Client: The target is a DNA methylase N-4/N-6 domain-containing protein from a marine sediment metagenome.

Target sequence: MTKPFAPEFKREEHGWITFPPDQQDRKSLFFPNGVMKHPAKMNFHLQQAIIKYVAEPGNVLLDPFGGTGTLMIAALQGYRVILLEIEDGYHRLQLEAAANLDIQVPGAGQLVTLLHGDNRMLLPIPCNHVITSPPYAQAMKATKVRKRREDAPDNWLVEQDERMLAYSKSPRNISKINPFLYNMEMRKIYQLCYQSLPVGGTMTTVIKDRIVDGKRVYLSKWADKVCKAAGFTLELWEKWKALGHGFTKIAASQGKQVVWDEDILIYRRTT

Starting nanobody, numbered sequentially along the chain: EVQLVESGGGLVQAGGSLRLSCVASGIILQYVYTAWYRQPPGNERDWVATIFLSTKIYADSVKGRFTVSRDNAKNTLYLQMNSLEPEDTATYYCWDELSDIWGQGTLVTVSS

Backbone model:
């Protein structure tokens, strides 16, 4: 019998799951105020539905794109949590959140491992389940490094080509530059996640498709192809209706094509 | 060790109100999904309400009449039941989703 996913939450007319907003609760927890400004945060109810579906008490949960550290909530429930993060700013927010977590519930910080670095160099890491939402361009800024033409020649910096930014150690930066290079790096990351899991372990990736030149780019289909090639068996593919932001609503009011849904893909290592 | 202890059940006339309590130990109710279920005599357990953080979800049969709440300082879950009907007669249980632990229940009898 197929285990139900998030049966307590309603599905709207397309069959997409609707999760309640979590902003006020996130604000009241252990996260520093800087977290509230970042768009790359998994909804708490979505995350809890994933954990309920895949995990057993005390399991080790890994997020190779740790971001602002939403998965640390699971440490309050006795799970061990491992976060990988390359960006200094996000890692500092994670460190502050973990300190606050340990103050709020003494000992909970001992369940959290925060690794600062390139997930391609840090993986594989033994864990029971990977739960992640890789960054995508609509939520991230790309900063072009320009030449210092006004500077003395001895001190000038070479302007980096946008394709060169795709080779940075931060997977978040590559989502804005080149879809082919992004897919190559994600393939490597998913393969390393497979190596991190025992037989019966899972990887959940939550993916939002993009609009490029007025056309939908199916990043979810690319991820499915890559994860299956890495050796995963697809167990569940659900959609949820993400809460719209002002920018999404503005684009829709202008007649632009927008993506309201996100894909929840749960893979199992069967061999 | 997780323990859940319900109280507040009793006999009440139709149209009346009752507040149930569930005191928890061994878990922090604020950070887990917890729920009220009820078991009418001779029937299976039915879901009543769920609470997690500030989110509250109700079965259609009780929506508008019952309110779930939590006192974090006392680590206690409440169910405020208003406009009670004879069909609400049941043993009421609280449940912790993480541990899958049930309380022993508290009987509510609604007389016509």
């Amino acid at each position: 019998m197929t285990k139900p996913f998030a049966p307590e939450f309603k599905r709207e007319e397309h069959g997409w799951i609707t999760f309640p907003p979590d902003q006020q609760d996130r604000k009241s927890l252990f996260f520093p105020n800087g977290v509230m400004k970042h768009p790359a945060k998994m909804n708490f109810h979505l995350q809890q539905a994933i954990i309920k579906y895949v995990a057993e008490p005390g399991n080790v949960l890994l997020d190779p794109f740790g971001g602002t550290g939403t998965l640390m909530i699971a440490a309050l429930q006795g799970y061990r949590v491992i976060l990988l993060e390359i960006e200094d700013g996000y890692h500092r927010l994670q460190l502050e959140a973990a300190a606050n977590l340990d103050i709020q519930v003494p000992g909970a910080g001992q369940l959290v491992t925060l690794l600062h670095g390139d997930n391609r160099m840090l993986l594989p890491i033994p864990c029971n389940h990977v739960i992640t939402s890789p960054p995508y361009a609509q939520a991230m800024k790309a900063t072009k490094v320009r030449k210092r033409r006004e500077d003395a020649p001895d001190n000038w910096l070479v302007e980096q080509d946008e394709r060169m930014l795709a080779y940075s150690k931060s997977p978040r930066n590559i989502s804005k530059i080149n879809p082919f290079l992004y897919n190559m790096e994600m393939r490597k990351i998913y393969q390393l996640c497979y190596q991190s899991l025992p037989v019966g372990g899972t990887m959940t990736t939550v993916i939002k498709d993009r609009i490029v030149d007025g056309k939908r780019v199916y990043l979810s289909k690319w991820a499915d192809k890559v994860c299956k090639a890495a050796g995963f068996t697809l167990e569940l593919w659900e959609k949820w209706k993400a809460l719209g932001h002002g920018f999404t609503k503005i684009a829709a009011s202008q007649g632009k094509q927008v993506v309201w849904d996100e894909d929840i893909l749960i893979y199992r290592r069967t061999t | 060790e997780v323990q859940l202890v319900e109280s507040g059940g009793g006999l009440v006339q139709a149209g009346g109100s009752l507040r149930l309590s569930c005191v928890a130990s061994g878990i922090i109710l604020q950070y887990v999904y917890t729920a009220w279920y009820r078991q009418p005599p001779g029937n299976e357990r039915d879901w009543v309400a769920t609470i997690f953080l500030s989110t509250k979800i109700y079965a259609d049969s009780v929506k508008g009449r019952f309110t779930v709440s939590r006192d974090n300082a006392k680590n206690t879950l409440y169910l405020q039941m208003n406009s009670l009907e004879p069909e609400d007669t049941a043993t009421y249980y609280c449940w912790d989703e993480l541990s899958d632990i049930w309380g022993q229940g508290t009987l509510v009898t609604v007389s016509s």

Consultant: Every structure and binding effect discussed here is a computational prediction rather than a measurement.

Client: How does the nanobody fare with L53G and T55S in CDR2?

Consultant: It ranks far worse, so the starting design remains the baseline. L53 rests against target D25, L29 and F44, while T55 touches target P20 and hydrogen-bonds to H45. The mutant has no reliable pose. Trimming both side chains probably removes needed packing, though their effects cannot be separated.

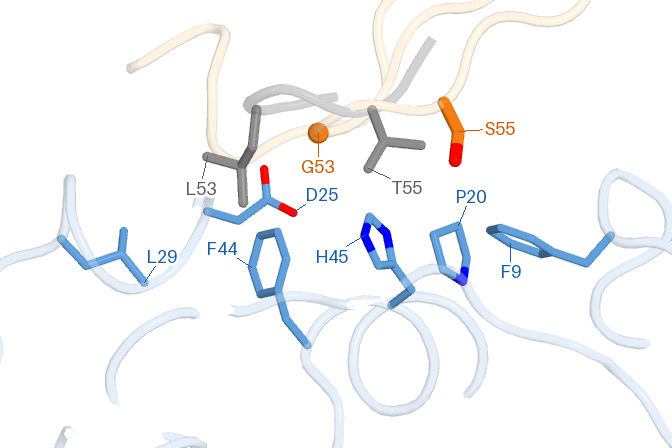
L53G and T55S near target P20, D25, L29, F44 and H45, with old side chains gray, new ones orange and target residues blue. Only one of the repeated predictions is pictured each time, with dashes for its possible hydrogen bonds; a bond that most other predictions lack is treated as absent in the text.

Client: What about I28R with V32S in CDR1?

Consultant: The ranking is essentially unchanged, and the baseline stays. I28 lies against target V105 and V32 grazes target Q77, whereas neither replacement makes a lasting contact. Binder L98 also leaves target Y79. These contacts seem to contribute little.

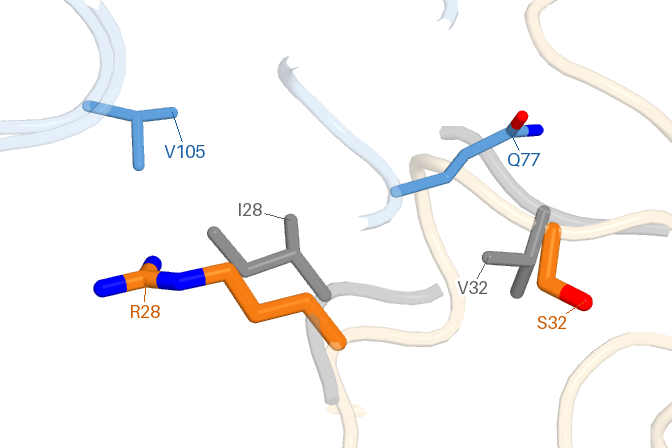
I28R and V32S beside target Q77 and V105.

Client: And L98D in CDR3?

Consultant: That ranks worse and is dropped. The leucine packs against target Q77 and Y79, but with aspartate the pose becomes uncertain. A short, charged side chain is probably a poor substitute for that nonpolar surface.

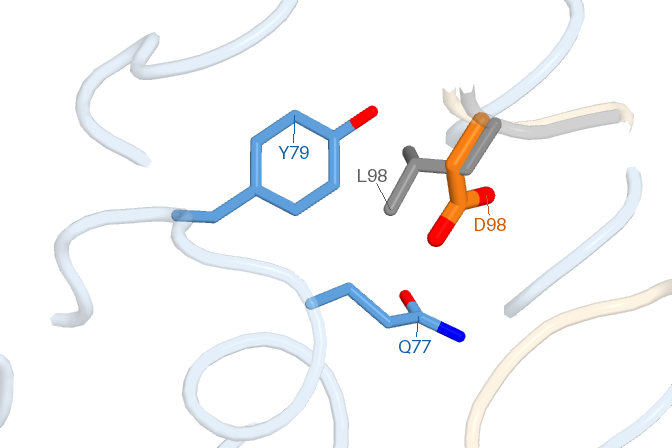
L98D with target Q77 and Y79.

Client: What happens with E97Y and S99R, also in CDR3?

Consultant: This mutant ranks far better and becomes the baseline. E97 forms a salt bridge with target K52 but sits near the like charge of target E8. Tyrosine instead hydrogen-bonds to E8, packs against target E8, Q48, A49 and K52, and makes a backbone hydrogen bond to K52.

S99 has no stable contact, whereas arginine reaches target P57 and hydrogen-bonds to the backbone of target Q77. Binder L98 also gains contact with target I51 and K52. Relief of repulsion and broader packing plausibly both help, but neither substitution can be credited alone.

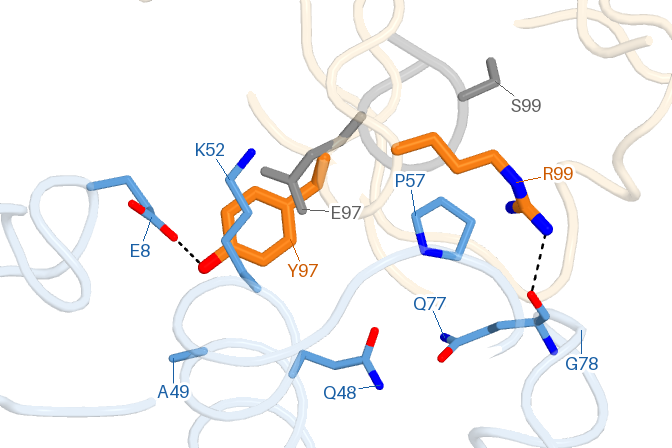
E97Y and S99R among target E8, Q48, A49, K52, P57 and Q77.

Client: With those two in place, what does Y97R do?

Consultant: It ranks far worse, so tyrosine stays. Arginine forms a salt bridge with target E8 and keeps the K52 contacts, but loses the packing on target Q48 and A49. Charge pairing apparently cannot replace the ring's fit, and a positive charge beside K52 may carry its own cost.

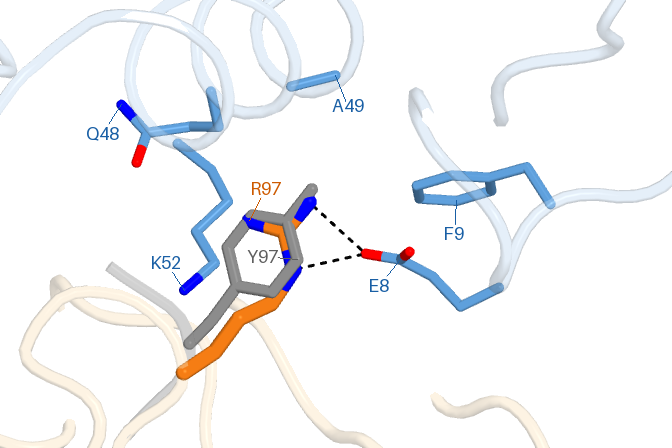
Y97R with target E8, Q48, A49 and K52.

Client: How about F52D in CDR2?

Consultant: The mutant ranks far worse and is set aside. The binder's phenylalanine lies on H45 and Q48 in a target helix, and with aspartate no dependable pose emerges. The likely reason is that a small carboxylate covers little of that surface and is costly to shield from water.

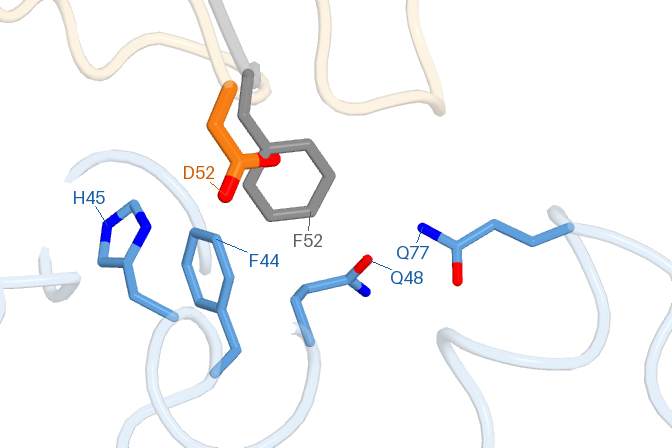
F52D near target F44, H45 and Q48.

Client: What comes of W95T together with L98I in CDR3?

Consultant: The pair ranks worse, leaving the baseline as it is. W95 leans on target K52, a contact threonine does not hold. L98 touches target I51, K52 and Q77, while isoleucine touches K52 and Y79. A few contacts appear elsewhere, but binder F52 loses target H45 and binder Y97 loses target Q48. Either the lost ring or the altered branching could be unsettling the fit.

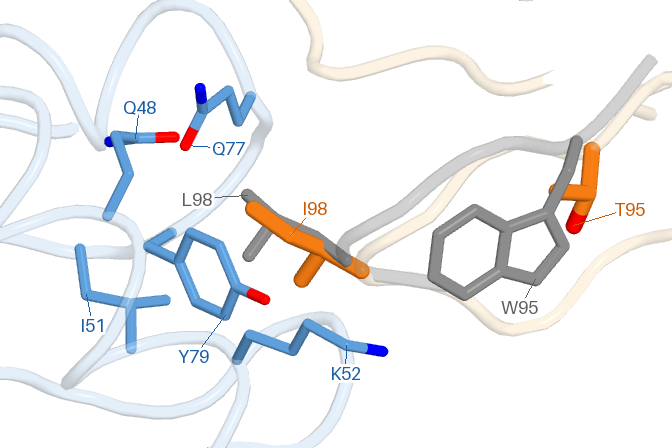
W95T and L98I with target Q48, I51, K52, Q77 and Y79.

Client: And I57Q in CDR2?

Consultant: It ranks better and joins the baseline. Isoleucine packs on target F9, whereas glutamine lies against target P20. Binder T55 switches its hydrogen bond from target H45 to D25, and binder L98 gains target Q48. A flexible, neutral polar side chain may let the loop settle more comfortably, though these exchanges offer no clear cause.

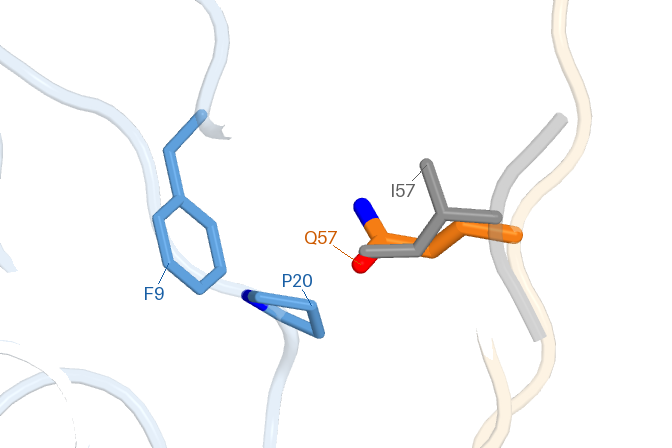
I57Q with target F9 and P20.

Client: What is the effect of Y31G in CDR1?

Consultant: Y31G ranks far worse and is not kept. The tyrosine nestles among target L29, L76 and V105 and hydrogen-bonds to Q104. Glycine retains only the backbone hydrogen bond to target Q77. Elsewhere, binder Y97 loses target A49, and binder D100 loses a salt bridge with target K52. Leaving that hydrophobic patch uncovered is probably the main cost.

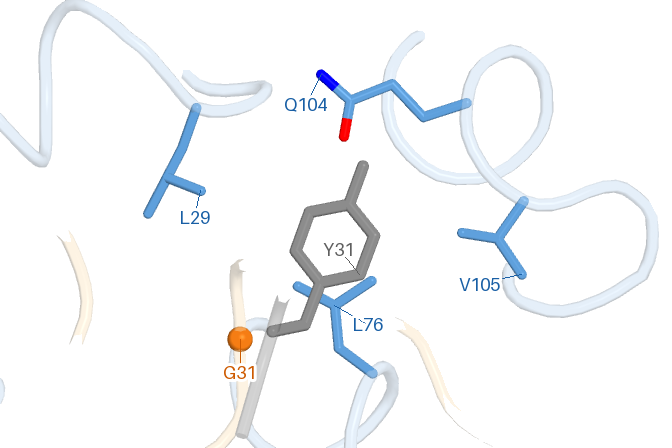
Y31G with target L29, L76, Q104 and V105.

Client: Suppose we combine Q57E and R99K?

Consultant: Together they rank worse, so Q57 and R99 remain. Glutamate only brushes target P20, and lysine grazes target P57 and Q77 without arginine's hydrogen bond to the Q77 backbone. Binder Y33 also loses its packing and hydrogen bond with target H45, and binder T55 its bond to target D25. The added negative charge or the missing guanidinium group could be responsible.

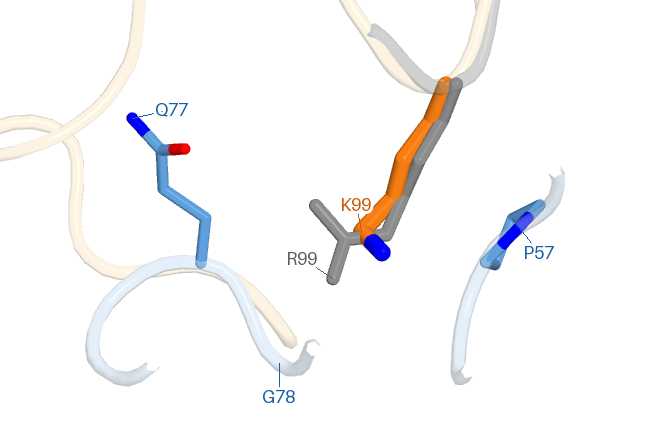
R99K with target P57, Q77 and G78.

Client: Where does Y97W land?

Consultant: It ranks far worse than the baseline, which keeps Y97. Tryptophan reproduces tyrosine's contacts with target E8, Q48, A49 and K52, hydrogen bonds included, so the direct contacts do not explain the drop. Binder L98 does lose target Q48, and D100 loses its salt bridge, hinting that the larger ring displaces its neighbors.

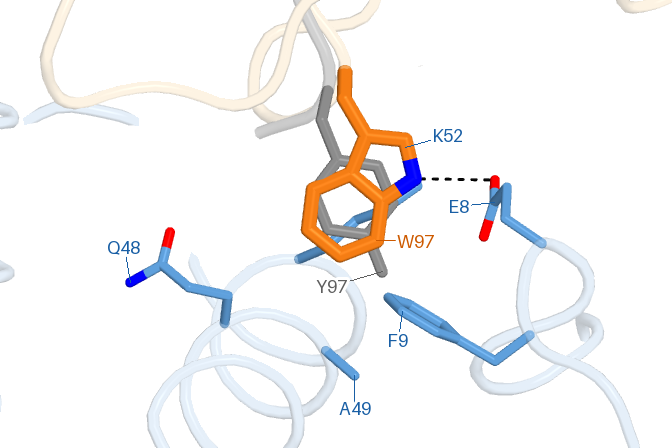
Y97W with target E8, Q48, A49 and K52.

Client: What about Y33R in CDR1?

Consultant: This one ranks better and is carried forward. Tyrosine packs on target F9, H45 and Q48 and hydrogen-bonds to H45, while arginine keeps only F9. Binder V32 now packs on target Q77 and binder F52 on target F44, although the T55 bond to target D25 and the D100 salt bridge disappear. Positive charge may suit the vicinity of target E8, but R33 makes no salt bridge here, so the gain is not well explained.

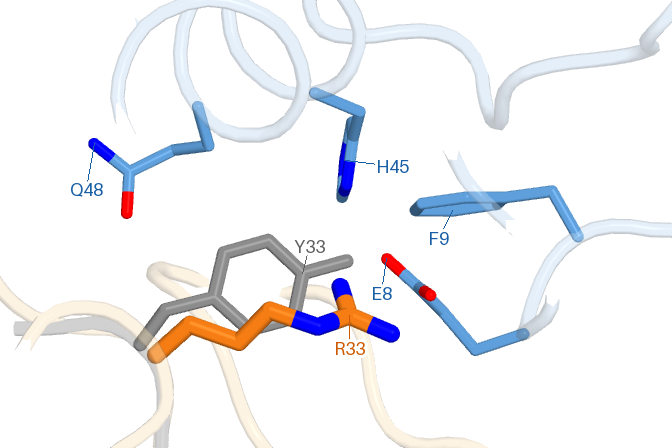
Y33R near target E8, F9, H45 and Q48.

Client: And D100F in CDR3?

Consultant: That mutant ranks far worse, and the baseline holds. Aspartate only skims target K52, while phenylalanine finds no consistent partner and the nanobody adopts a different pose. So light a contact hardly accounts for this. Perhaps aspartate supports the loop's shape, or an exposed aromatic ring favors another orientation.

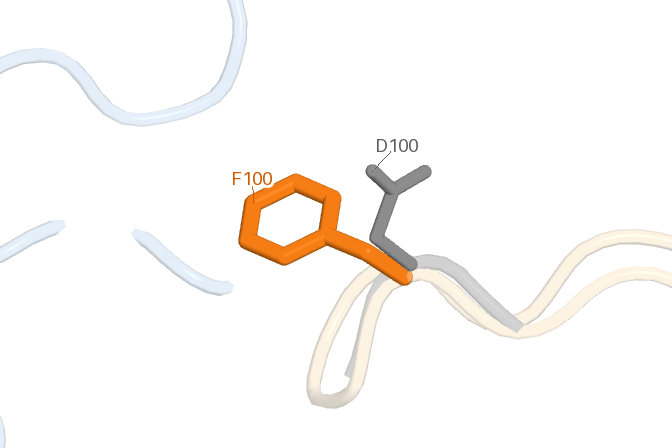
D100F, with the old binder laid onto the new pose and no target residue close enough to draw.

Client: How do Y97Q and L98N do together?

Consultant: They rank worse and are discarded. Glutamine keeps only the packing on target K52, giving up tyrosine's hydrogen bonds and its contacts with target E8 and Q48. Asparagine hydrogen-bonds to target Q48 and, through its backbone, to Y79, but loses leucine's packing on target I51 and K52. Binder R33 gains a salt bridge with target E8, while binder Y31 loses target V105 and binder F52 loses target H45. The new polar contacts apparently fail to repay the lost packing.

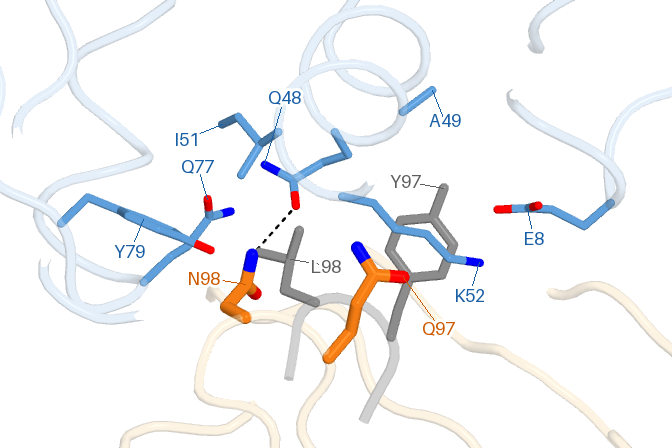
Y97Q and L98N with target E8, Q48, I51, K52, Q77 and Y79.

Client: Which design is best overall?

Consultant: The one carrying Y33R, I57Q, E97Y and S99R. It ranks far better than the start, and its interface is predicted with confidence.

Final sequence: EVQLVESGGGLVQAGGSLRLSCVASGIILQYVRTAWYRQPPGNERDWVATIFLSTKQYADSVKGRFTVSRDNAKNTLYLQMNSLEPEDTATYYCWDYLRDIWGQGTLVTVSS

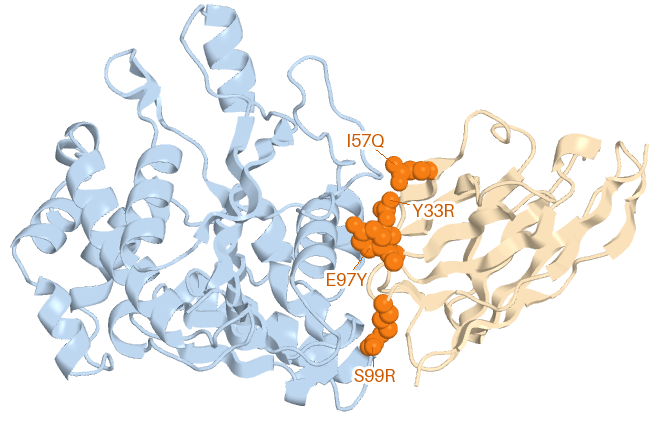
The whole final complex, with the target pale blue, the binder pale orange and side chains that differ from the start as orange spheres.

Client: So what does this target want from a binder?

Consultant: The predictions favor well-fitted aromatic and aliphatic side chains across its helices. Binder Y31 covers target L29, L76 and V105, and binder F52 covers target F44, H45 and Q48. Binder position 97, between target E8 and K52, prefers tyrosine to arginine or tryptophan, and leucine suits position 98 beside target I51 and Q77.

Around these, the predictions favor arginine at binder position 33, neutral glutamine at 57 and aspartate over phenylalanine at 100. Binder L53, T55, W95 and R99 are worth keeping, though each is tested only in paired substitutions. Binder S54 hydrogen-bonds to target D25 but is untested, and positions 28 and 32 appear tolerant.

The predictions argue against stripping away packing side chains, placing aspartate at binder positions 52 or 98, and trading a close fit for an extra salt bridge or hydrogen bond.